# Nanobody mutations at an interface with a Bacillaceae DNA polymerase

The target was a DNA polymerase from Bacillaceae.

Target sequence: MKTINIDIETYSSVDLAKSGVYRYVEADDFEVMLFAYSVDSGPVQVIDLANCESIPSEIEQAIFNENITKWAFNAQFERICLSKHFKRDLSPVDWRCTMVWSAYLGLPLSLEGAAMVTGADKQKLSEGKDLIRFFSIPCKPTKTNGGRTRNLKEHDPNRWERFKAYNRRDVETEIAIQEKLSKFPMPEAEWNNYFLDQLINDRGIKLDLELVAQAIKCDDLIRGELISRMKEITRLQPYERNY

Starting nanobody, numbered sequentially: QVQLVESGGGLVQAGGSLRLSCAVSGRIFDRGTLGWFRQAPGKEREFVATILLAFDYTLYADSVKGRFTISRDTAKNMVFLQMNSLKIEDTALYYCAVQEKPPLSLSSPYYGMDYWGQGTQVTVSS

This is the structural model for those sequences.
């Protein structure tokens, strides 16, 4: 086993676009509902965590194995969500991001856009937006829904099956994109820049208060770089999920 | 330093054709986007056409689809805009631009172009 491609579906009452992934996973109701994976670009498996299925032990071990490369489209999302799910930190140095690879080549930052431009998938993924709105974010209570604030699998089992199919298809689509991108490999120096950026992002909230204390002593260069990286993090919110 | 120089503008009758050229100097771009934008008097600059370099994928504004064609010559480090079936509303100052950052969407403005040309005037008369 050399690589795993991963896509997850999650729930949180925290708005991901507004608050970012680090706050998103700290919601009391945060949950990883679906886990789709492919080993070495093989057939995709979908684990229905909401239906009491379990991630196989060899796959969980692989997630924590430094010698196995984990791939996702917007891999920060999967890494931070899975760190919370397993209650164990995942280092960015063995995670690679197909969205970052697409960005290096000047391609769109969404899974749909990258697939279209590369010729990896001609079918639209528009159904996924409705499924994410239904299962992954809070709903408004109504008389019809009995006052609930969250839709569960039992509230629409047919949509749940489509949601699992969407989860599988996203992994298949990422693999197809990677096959096209392989003609234009991202240099290891650029991957090292990505790993460093992820390490900085993981520490960014902790450093905000320290940055204020140091700003009087530091020149504009250090402060300017941190402000620029904070703006970049905000802009890279997950268009890729077509959420 | 990177420079972009547009040429091929001029006066043309409605229904006519023009070919714009953009010479890129100082650097060869092998990834990111090259494209054409335009600005009519009193209006905001708008996207016309781009080519995403890694896959030669072309994008067009809805207003020019089927009439305009973007292309490039990598050996000469040039990009072109073939404009057919020109309309009076195509009158504008046309800019060549390049960016290495990804587009925000397939149909919207990018984060911001890194380099701009000076522009070439296209005037379409009735």
């Amino acid at each position: 086993m050399k690589t795993i491609n991963i896509d997850i579906e999650t729930y949180s009452s925290v708005d991901l676009a507004k608050s970012g992934v680090y706050r998103y996973v700290e919601a009391d109701d945060f949950e990883v509902m679906l886990f789709a994976y492919s080993v070495d670009s093989g057939p995709v498996q979908v684990i229905d965590l909401a239906n009491c299925e379990s991630i196989p032990s060899e796959i969980e071990q692989a997630i924590f194995n430094e010698n196995i490369t984990k791939w996702a489209f917007n891999a920060q999302f999967e890494r931070i969500c899975l760190s919370k799910h397993f209650k164990r930190d995942l280092s960015p140095v063995d995670w690679r991001c197909t969205m970052v690879w697409s960005a290096y080549l000047g391609l769109p930052l969404s899974l749909e856009g990258a697939a279209m431009v590369t010729g990896a998938d001609k079918q639209k993924l528009s159904e996924g937006k409705d499924l994410i709105r239904f299962f992954s974010i809070p709903c408004k209570p109504t008389k019809t829904n009995g006052g609930r604030t969250r839709n569960l699998k039992e509230h629409d089992p047919n949509r749940w099956e489509r949601f699992k199919a969407y989860n599988r298809r996203d992994v298949e689509t990422e693999i197809a994109i990677q096959e096209k991108l392989s003609k234009f490999p991202m240099p290891e120096a650029e991957w090292n820049n990505y790993f460093l950026d992820q390490l900085i992002n993981d520490r960014g909230i902790k450093l905000d208060l320290e940055l204020v204390a140091q700003a009087i002593k530091c020149d504009d260069l250090i402060r300017g770089e941190l402000i620029s990286r904070m703006k970049e993090i905000t802009r890279l919110q997950p268009y890729e999920r077509n959420y | 330093q990177v420079q972009l120089v547009e040429s091929g503008g001029g006066l043309v009758q409605a229904g006519g054709s023009l070919r714009l050229s953009c010479a890129v100097s100082g650097r060869i771009f092998d990834r990111g986007t090259l494209g054409w934008f335009r600005q009519a008097p009193g209006k905001e600059r708008e996207f016309v056409a781009t080519i995403l370099l890694a896959f030669d994928y072309t994008l067009y504004a809805d207003s020019v689809k089927g009439r305009f064609t973007i292309s490039r010559d990598t050996a000469k480090n040039m990009v072109f805009l073939q404009m057919n079936s020109l309309k009076i509303e195509d009158t504008a100052l046309y800019y060549c631009a390049v960016q290495e950052k990804p587009p925000l969407s397939l149909s919207s403005p990018y984060y911001g172009m890194d380099y701009w040309g000076q522009g070439t005037q296209v005037t379409v008369s009735s």

All structures and effects were computed, not measured, by comparing modelled complexes.

## CDR3 and CDR1

The Ser105→Asp mutant in CDR3 had weaker predicted binding than the starting design, which served as the first reference. Neither side chain kept a steady contact with the target. The nanobody shifted position, but the contacts did not explain the loss.

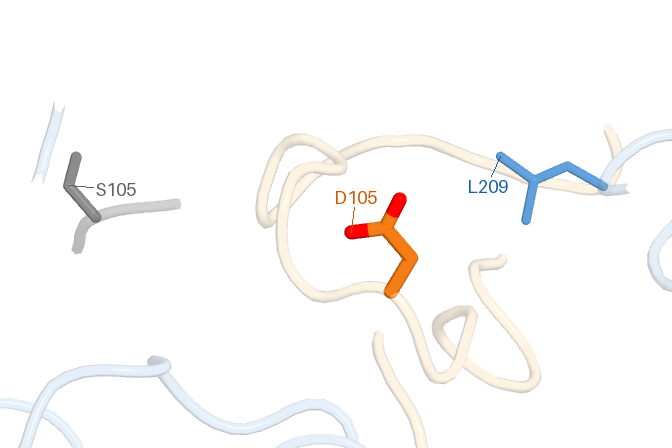
Ser105→Asp near target Leu209, with the old binder laid onto the new pose, the old side chain gray, the new one orange and target residues blue. These views use one predicted model apiece and draw its polar contacts as dashes; only those that persist from model to model count as bonds in the text.

Arg31→Ala/Leu106→Met made the nanobody much less likely to bind, by the model. In CDR1, Arg31 had hydrogen-bonded to the backbone of target Tyr104 and lain against that residue and Leu105, while CDR3 Leu106 had touched target Pro108. The mutant could not be placed reliably, and the two effects could not be separated.

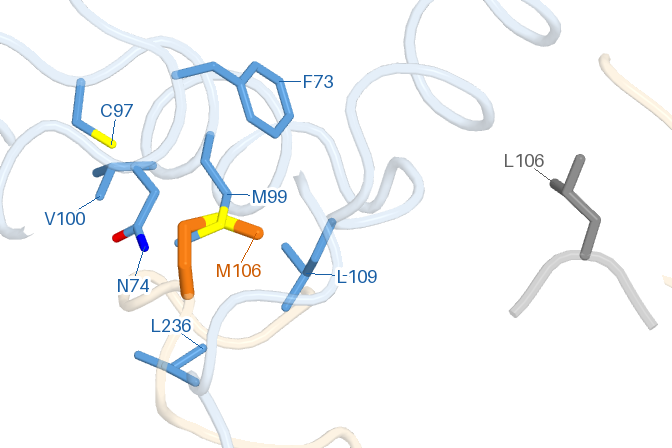
Leu106→Met, laid onto the earlier pose, with target residues including Met99, Val100 and Leu109.

## CDR2 and the hydrophobic patch

With Tyr57→His, predicted binding was far weaker. The tyrosine had covered Met116 and Val117 on a target helix, and the mutant had no dependable pose. A smaller, more polar ring probably suited this nonpolar surface poorly.

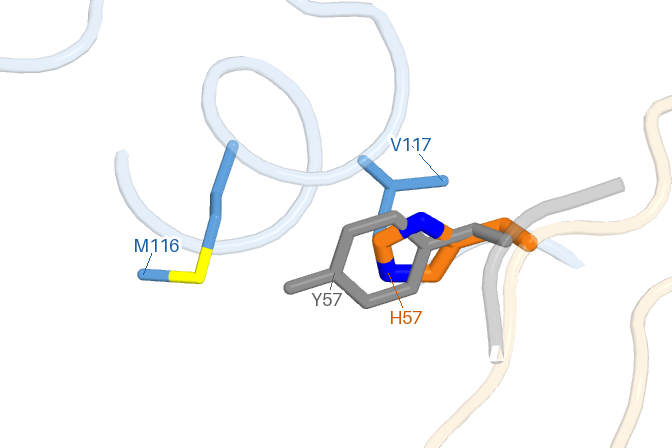
Tyr57→His, laid onto the earlier pose, beside target Met116 and Val117.

Ala54→Trp also weakened predicted binding sharply. Alanine had only grazed target Leu105 and Phe184, and with tryptophan the model found no convincing arrangement. The bulky indole may have exceeded the available space.

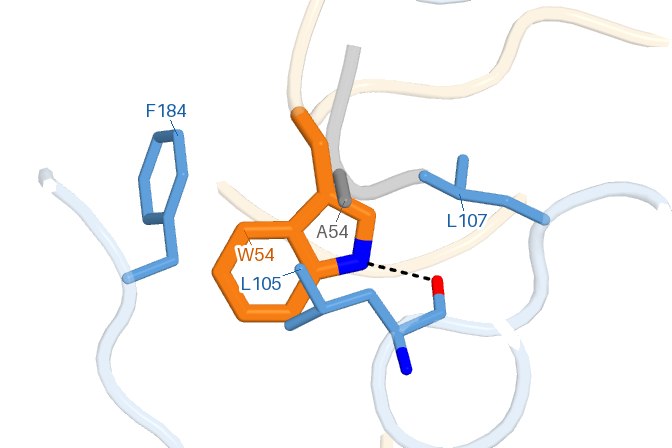
Ala54→Trp with target Leu105, Leu107 and Phe184.

Leu52→Met strengthened predicted binding, and this mutant became the reference. Leucine had contacted target Leu107 and Val117, whereas methionine kept Val117 and exchanged Leu107 for Pro108. Its flexible, unbranched chain may have fitted this hydrophobic surface more easily.

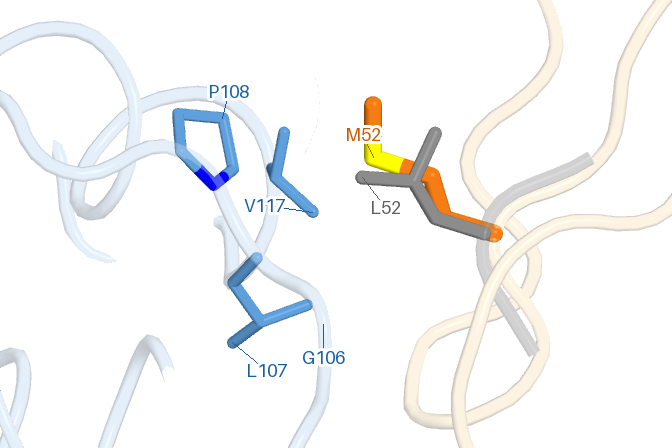
Leu52→Met with target Gly106, Leu107, Pro108 and Val117.

On this background, Ala54→Ile gave much weaker predicted binding. Isoleucine added target Leu105 and Leu107 to alanine's contact with Phe184, but the nanobody moved and its Gly32 lost a backbone hydrogen bond to target Leu105. The extra packing apparently did not repay that displacement.

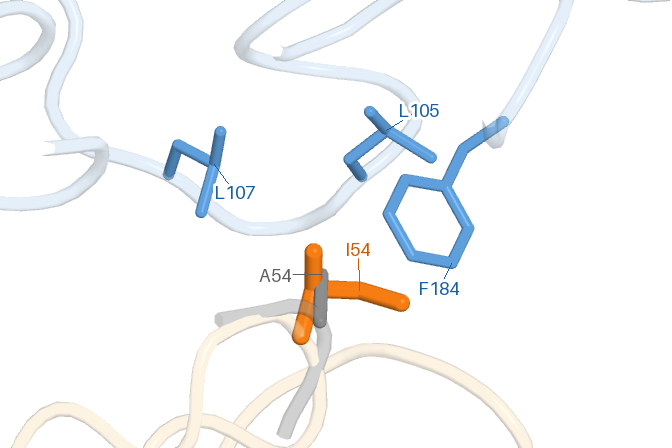
Ala54→Ile with target Leu105, Leu107 and Phe184.

## CDR1 at target Tyr104 and Leu105

The model judged the Gly32→Ala mutant far less likely to bind. Glycine had formed the backbone hydrogen bond with target Leu105, and alanine left the pose uncertain. The loop may need a backbone shape or close approach that only glycine allows.

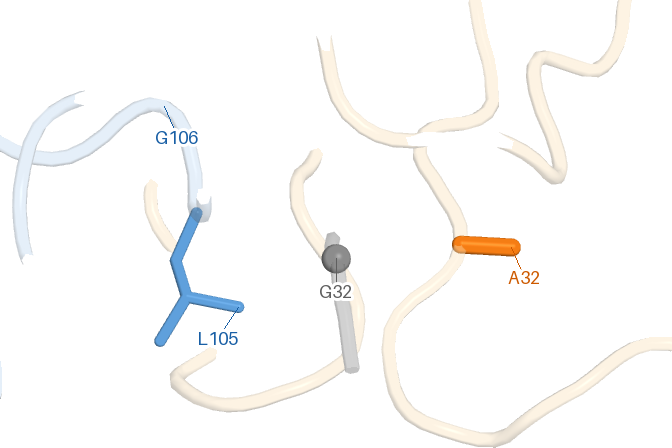
Gly32→Ala beside target Leu105 and Gly106.

For Arg31→Ser, predicted binding again fell steeply. Arginine had hydrogen-bonded to target Tyr104 and packed against it and Leu105, while the serine mutant had no reliable placement. Serine is polar but probably too short to supply either interaction.

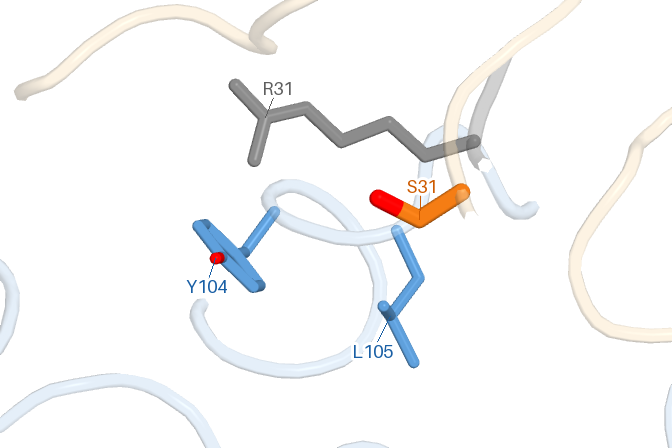
Arg31→Ser beside target Tyr104 and Leu105.

## CDR2, CDR3 and the target loop around Pro108

Ala54→Ile/Ser105→Asp had stronger predicted binding and became the reference. Ile54 rested on target Phe184, as alanine had, and Asp105 brushed target Pro108 and Ser110, where serine had made no lasting contact. The nanobody lost the Gly32 hydrogen bond, but its Pro103 and Leu104 gained backbone hydrogen bonds to target Leu109.

Each mutation had been unfavorable alone, although Ser105→Asp was tested before Met52 was present. The gain therefore seemed to depend on the combination, perhaps through the new CDR3 backbone pairing.

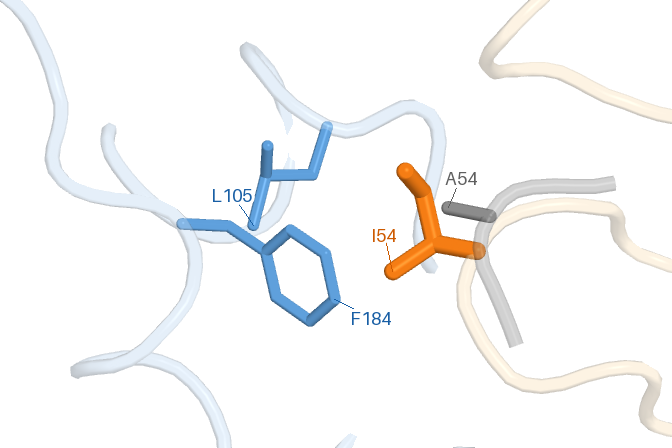
Ala54→Ile with target Leu105 and Phe184, the old binder laid onto the new pose.

Met52→Phe made predicted binding stronger still and was carried forward. Phenylalanine retained methionine's contacts with target Pro108 and Val117 and added Leu107, while the nanobody's Ile54 now reached target Leu105. The broad ring spanned what leucine and methionine had each covered in part, which plausibly explained the gain.

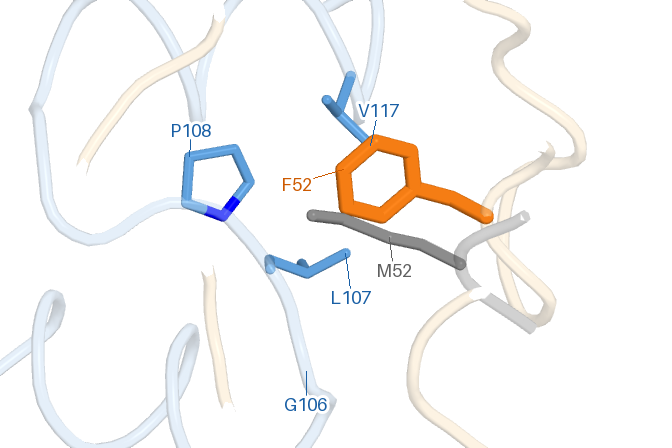
Met52→Phe with target Gly106, Leu107, Pro108 and Val117.

## CDR1 beside target Gly106

Tested on the new reference, Gly32→Ala left predicted binding much weaker. Glycine had by now only skimmed target Leu105 and Gly106. Alanine held no steady contact, and the nanobody's Phe52 lost target Leu107. The preference for glycine thus outlasted its hydrogen bond, consistent with a role in loop shape or clearance.

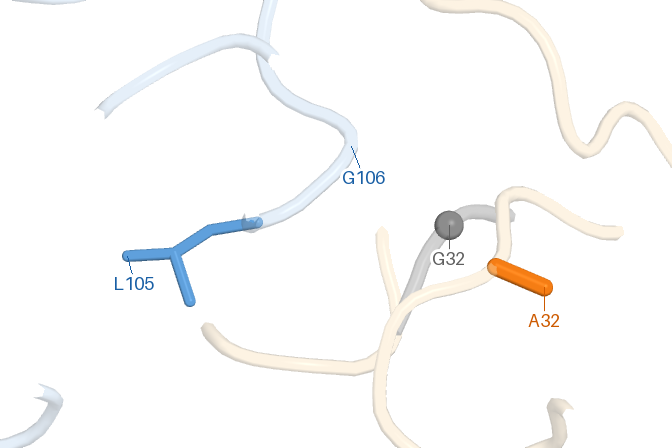
Gly32→Ala on the Phe52 background, with target Leu105 and Gly106.

## CDR3 and its supporting residues

Gly112→Asp left predicted binding essentially unchanged and was not kept. Neither residue engaged the target, so the added charge probably lay clear of the interface.

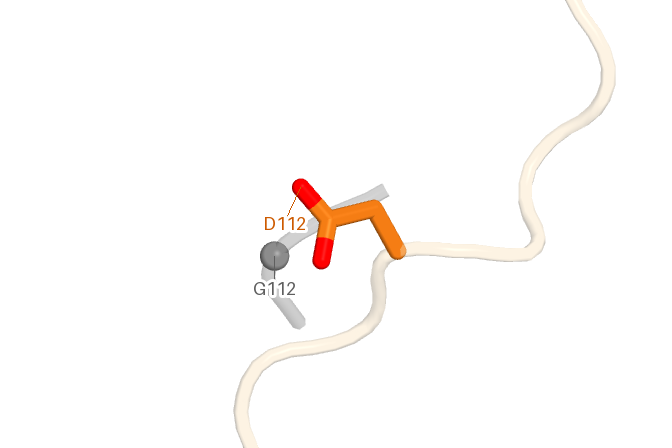
Gly112→Asp, with no target residue near enough to draw.

The Tyr110→Lys mutant was much less likely to bind, by the model. Neither side chain had a persistent target contact, yet the nanobody's Leu104 lost its backbone hydrogen bonds to target Leu109 and Ser110. The tyrosine may have supported the CDR3 conformation needed for that pairing.

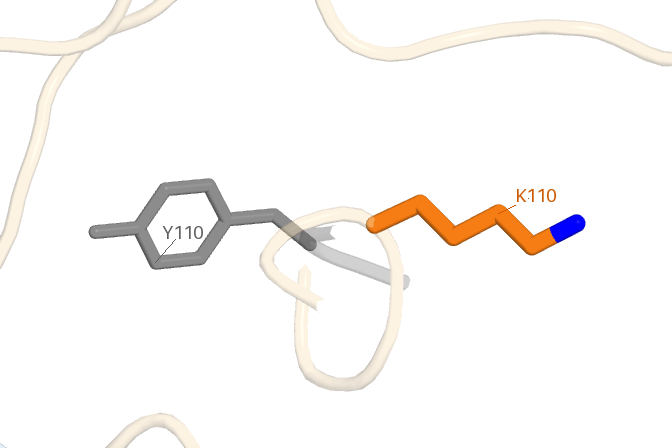
Tyr110→Lys, with no target residue in drawing range.

Asp105→Tyr caused a large drop in predicted binding. Aspartate had lightly touched target Pro108 and Ser110, whereas tyrosine lay against target Asp197 in a different pose. The large ring may not have fitted the reference arrangement.

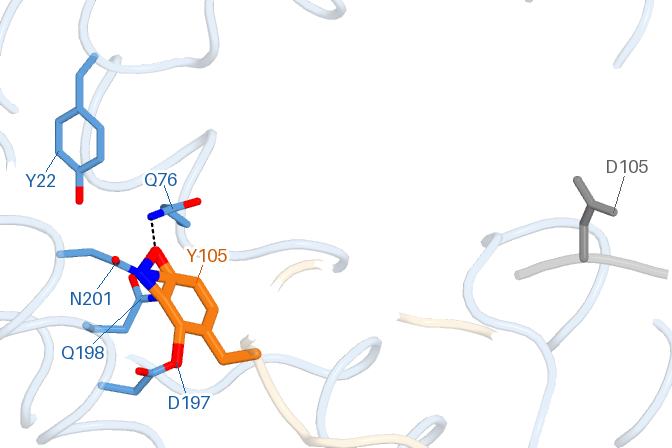
Asp105→Tyr with target Tyr22, Gln76, Asp197, Gln198 and Asn201, the old binder laid onto the new pose.

## Side-chain and backbone contacts across the CDRs

Predicted binding was far weaker for Phe52→Ser/Ile54→Leu in CDR2. Phe52 had covered target Leu107, Pro108 and Val117, and Ile54 had met target Leu105 and Phe184. No trustworthy pose emerged for the mutant. Lost hydrophobic packing was a plausible cause, but neither mutation was tested alone.

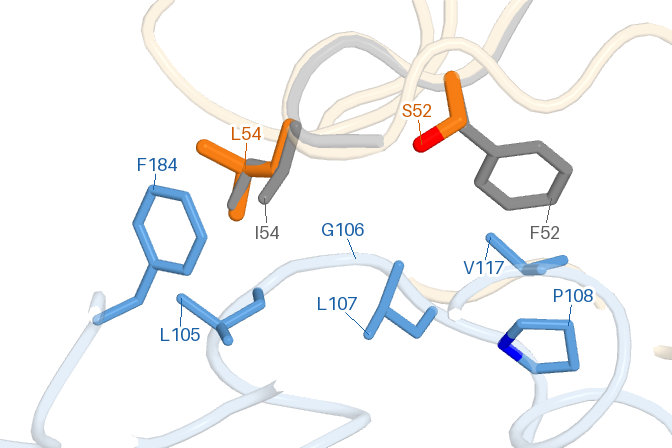
Phe52→Ser/Ile54→Leu, laid onto the earlier pose, with target Leu105, Gly106, Leu107, Pro108, Val117 and Phe184.

Leu34→Val/Leu104→Pro was about as likely to bind as the reference, by the model, and was not adopted. Position 34 in CDR1 had no steady target contact with either residue. In CDR3, Pro104 kept the backbone hydrogen bond to target Ser110 but lost the one to Leu109, consistent with proline's lack of an amide hydrogen. The contacts did not show why this cost so little.

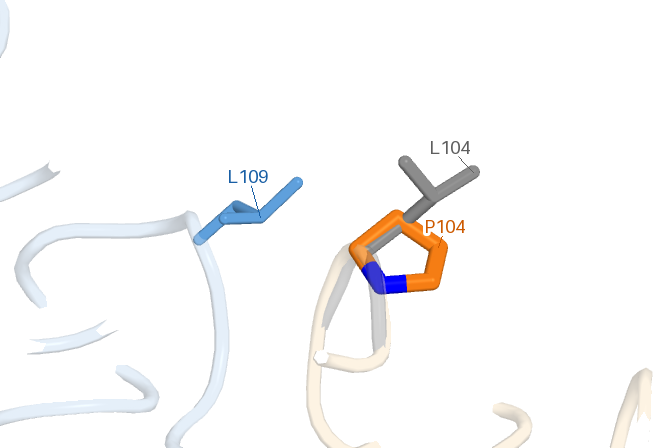
Leu104→Pro beside target Leu109.

Tyr57→Met in CDR2 weakened predicted binding, so the reference stood. Methionine preserved the packing against target Met116 and Val117, but the nanobody's Arg31 lost a hydrogen bond to target Tyr104. Taken with the histidine mutant, this suggested that tyrosine's large ring both covered the patch and helped to orient the nanobody.

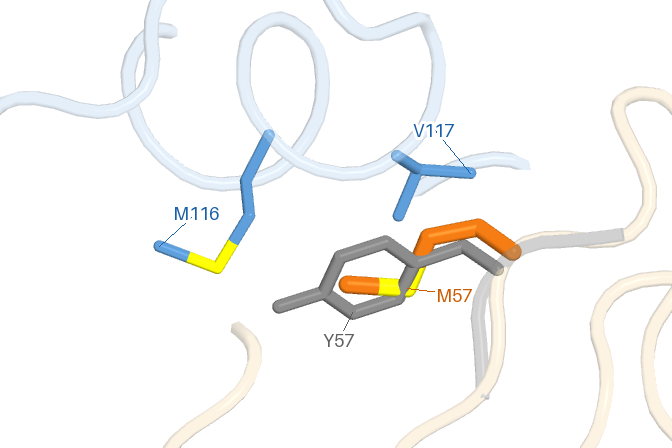
Tyr57→Met beside target Met116 and Val117.

## The final interface

The best design carried Leu52→Phe/Ala54→Ile/Ser105→Asp. Its predicted binding was much stronger than that of the starting nanobody, and its interface was modelled with moderate confidence.

Final sequence: QVQLVESGGGLVQAGGSLRLSCAVSGRIFDRGTLGWFRQAPGKEREFVATIFLIFDYTLYADSVKGRFTISRDTAKNMVFLQMNSLKIEDTALYYCAVQEKPPLDLSSPYYGMDYWGQGTQVTVSS

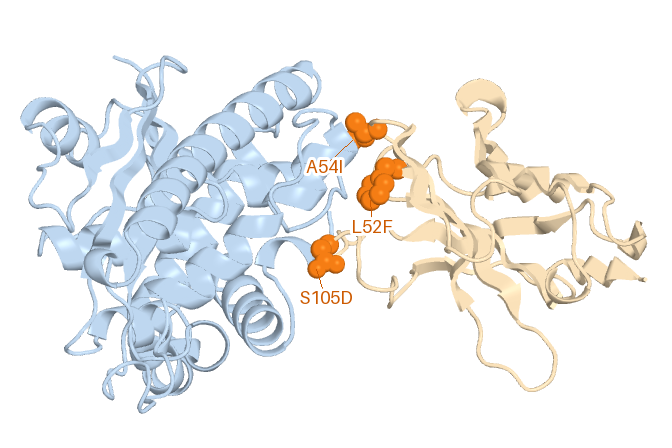
The final complex, with the target pale blue, the nanobody pale orange and side chains that differ from the start as orange spheres.

The predictions favored a hydrophobic, largely aromatic CDR2. Phe52 covered target Leu107, Pro108 and Val117, and Tyr57 covered target Met116 and Val117. Phe55, never mutated, contacted target Leu107, Thr118, Lys180, Leu181 and Phe184. Ile54 met target Leu105 and Phe184, but was favored only when introduced with Asp105.

In CDR1, the model preferred the long, hydrogen-bonding Arg31 against target Tyr104 and Leu105, followed by glycine at position 32. In CDR3, the backbone of Pro103 and Leu104 paired with target Leu109, and Leu104 also with Ser110. The nanobody's Pro102 packed against target Ala103, Gly106, Leu109 and Tyr239, and its Leu106 against target Pro108, Gly113, Met116 and Val117.

The predictions argued against shortening the nanobody's Arg31, adding a side chain at 32, replacing Tyr57 with histidine or methionine, or placing tryptophan at 54 or tyrosine at 105. They also favored keeping Tyr110, which appeared to support the interface without touching the target.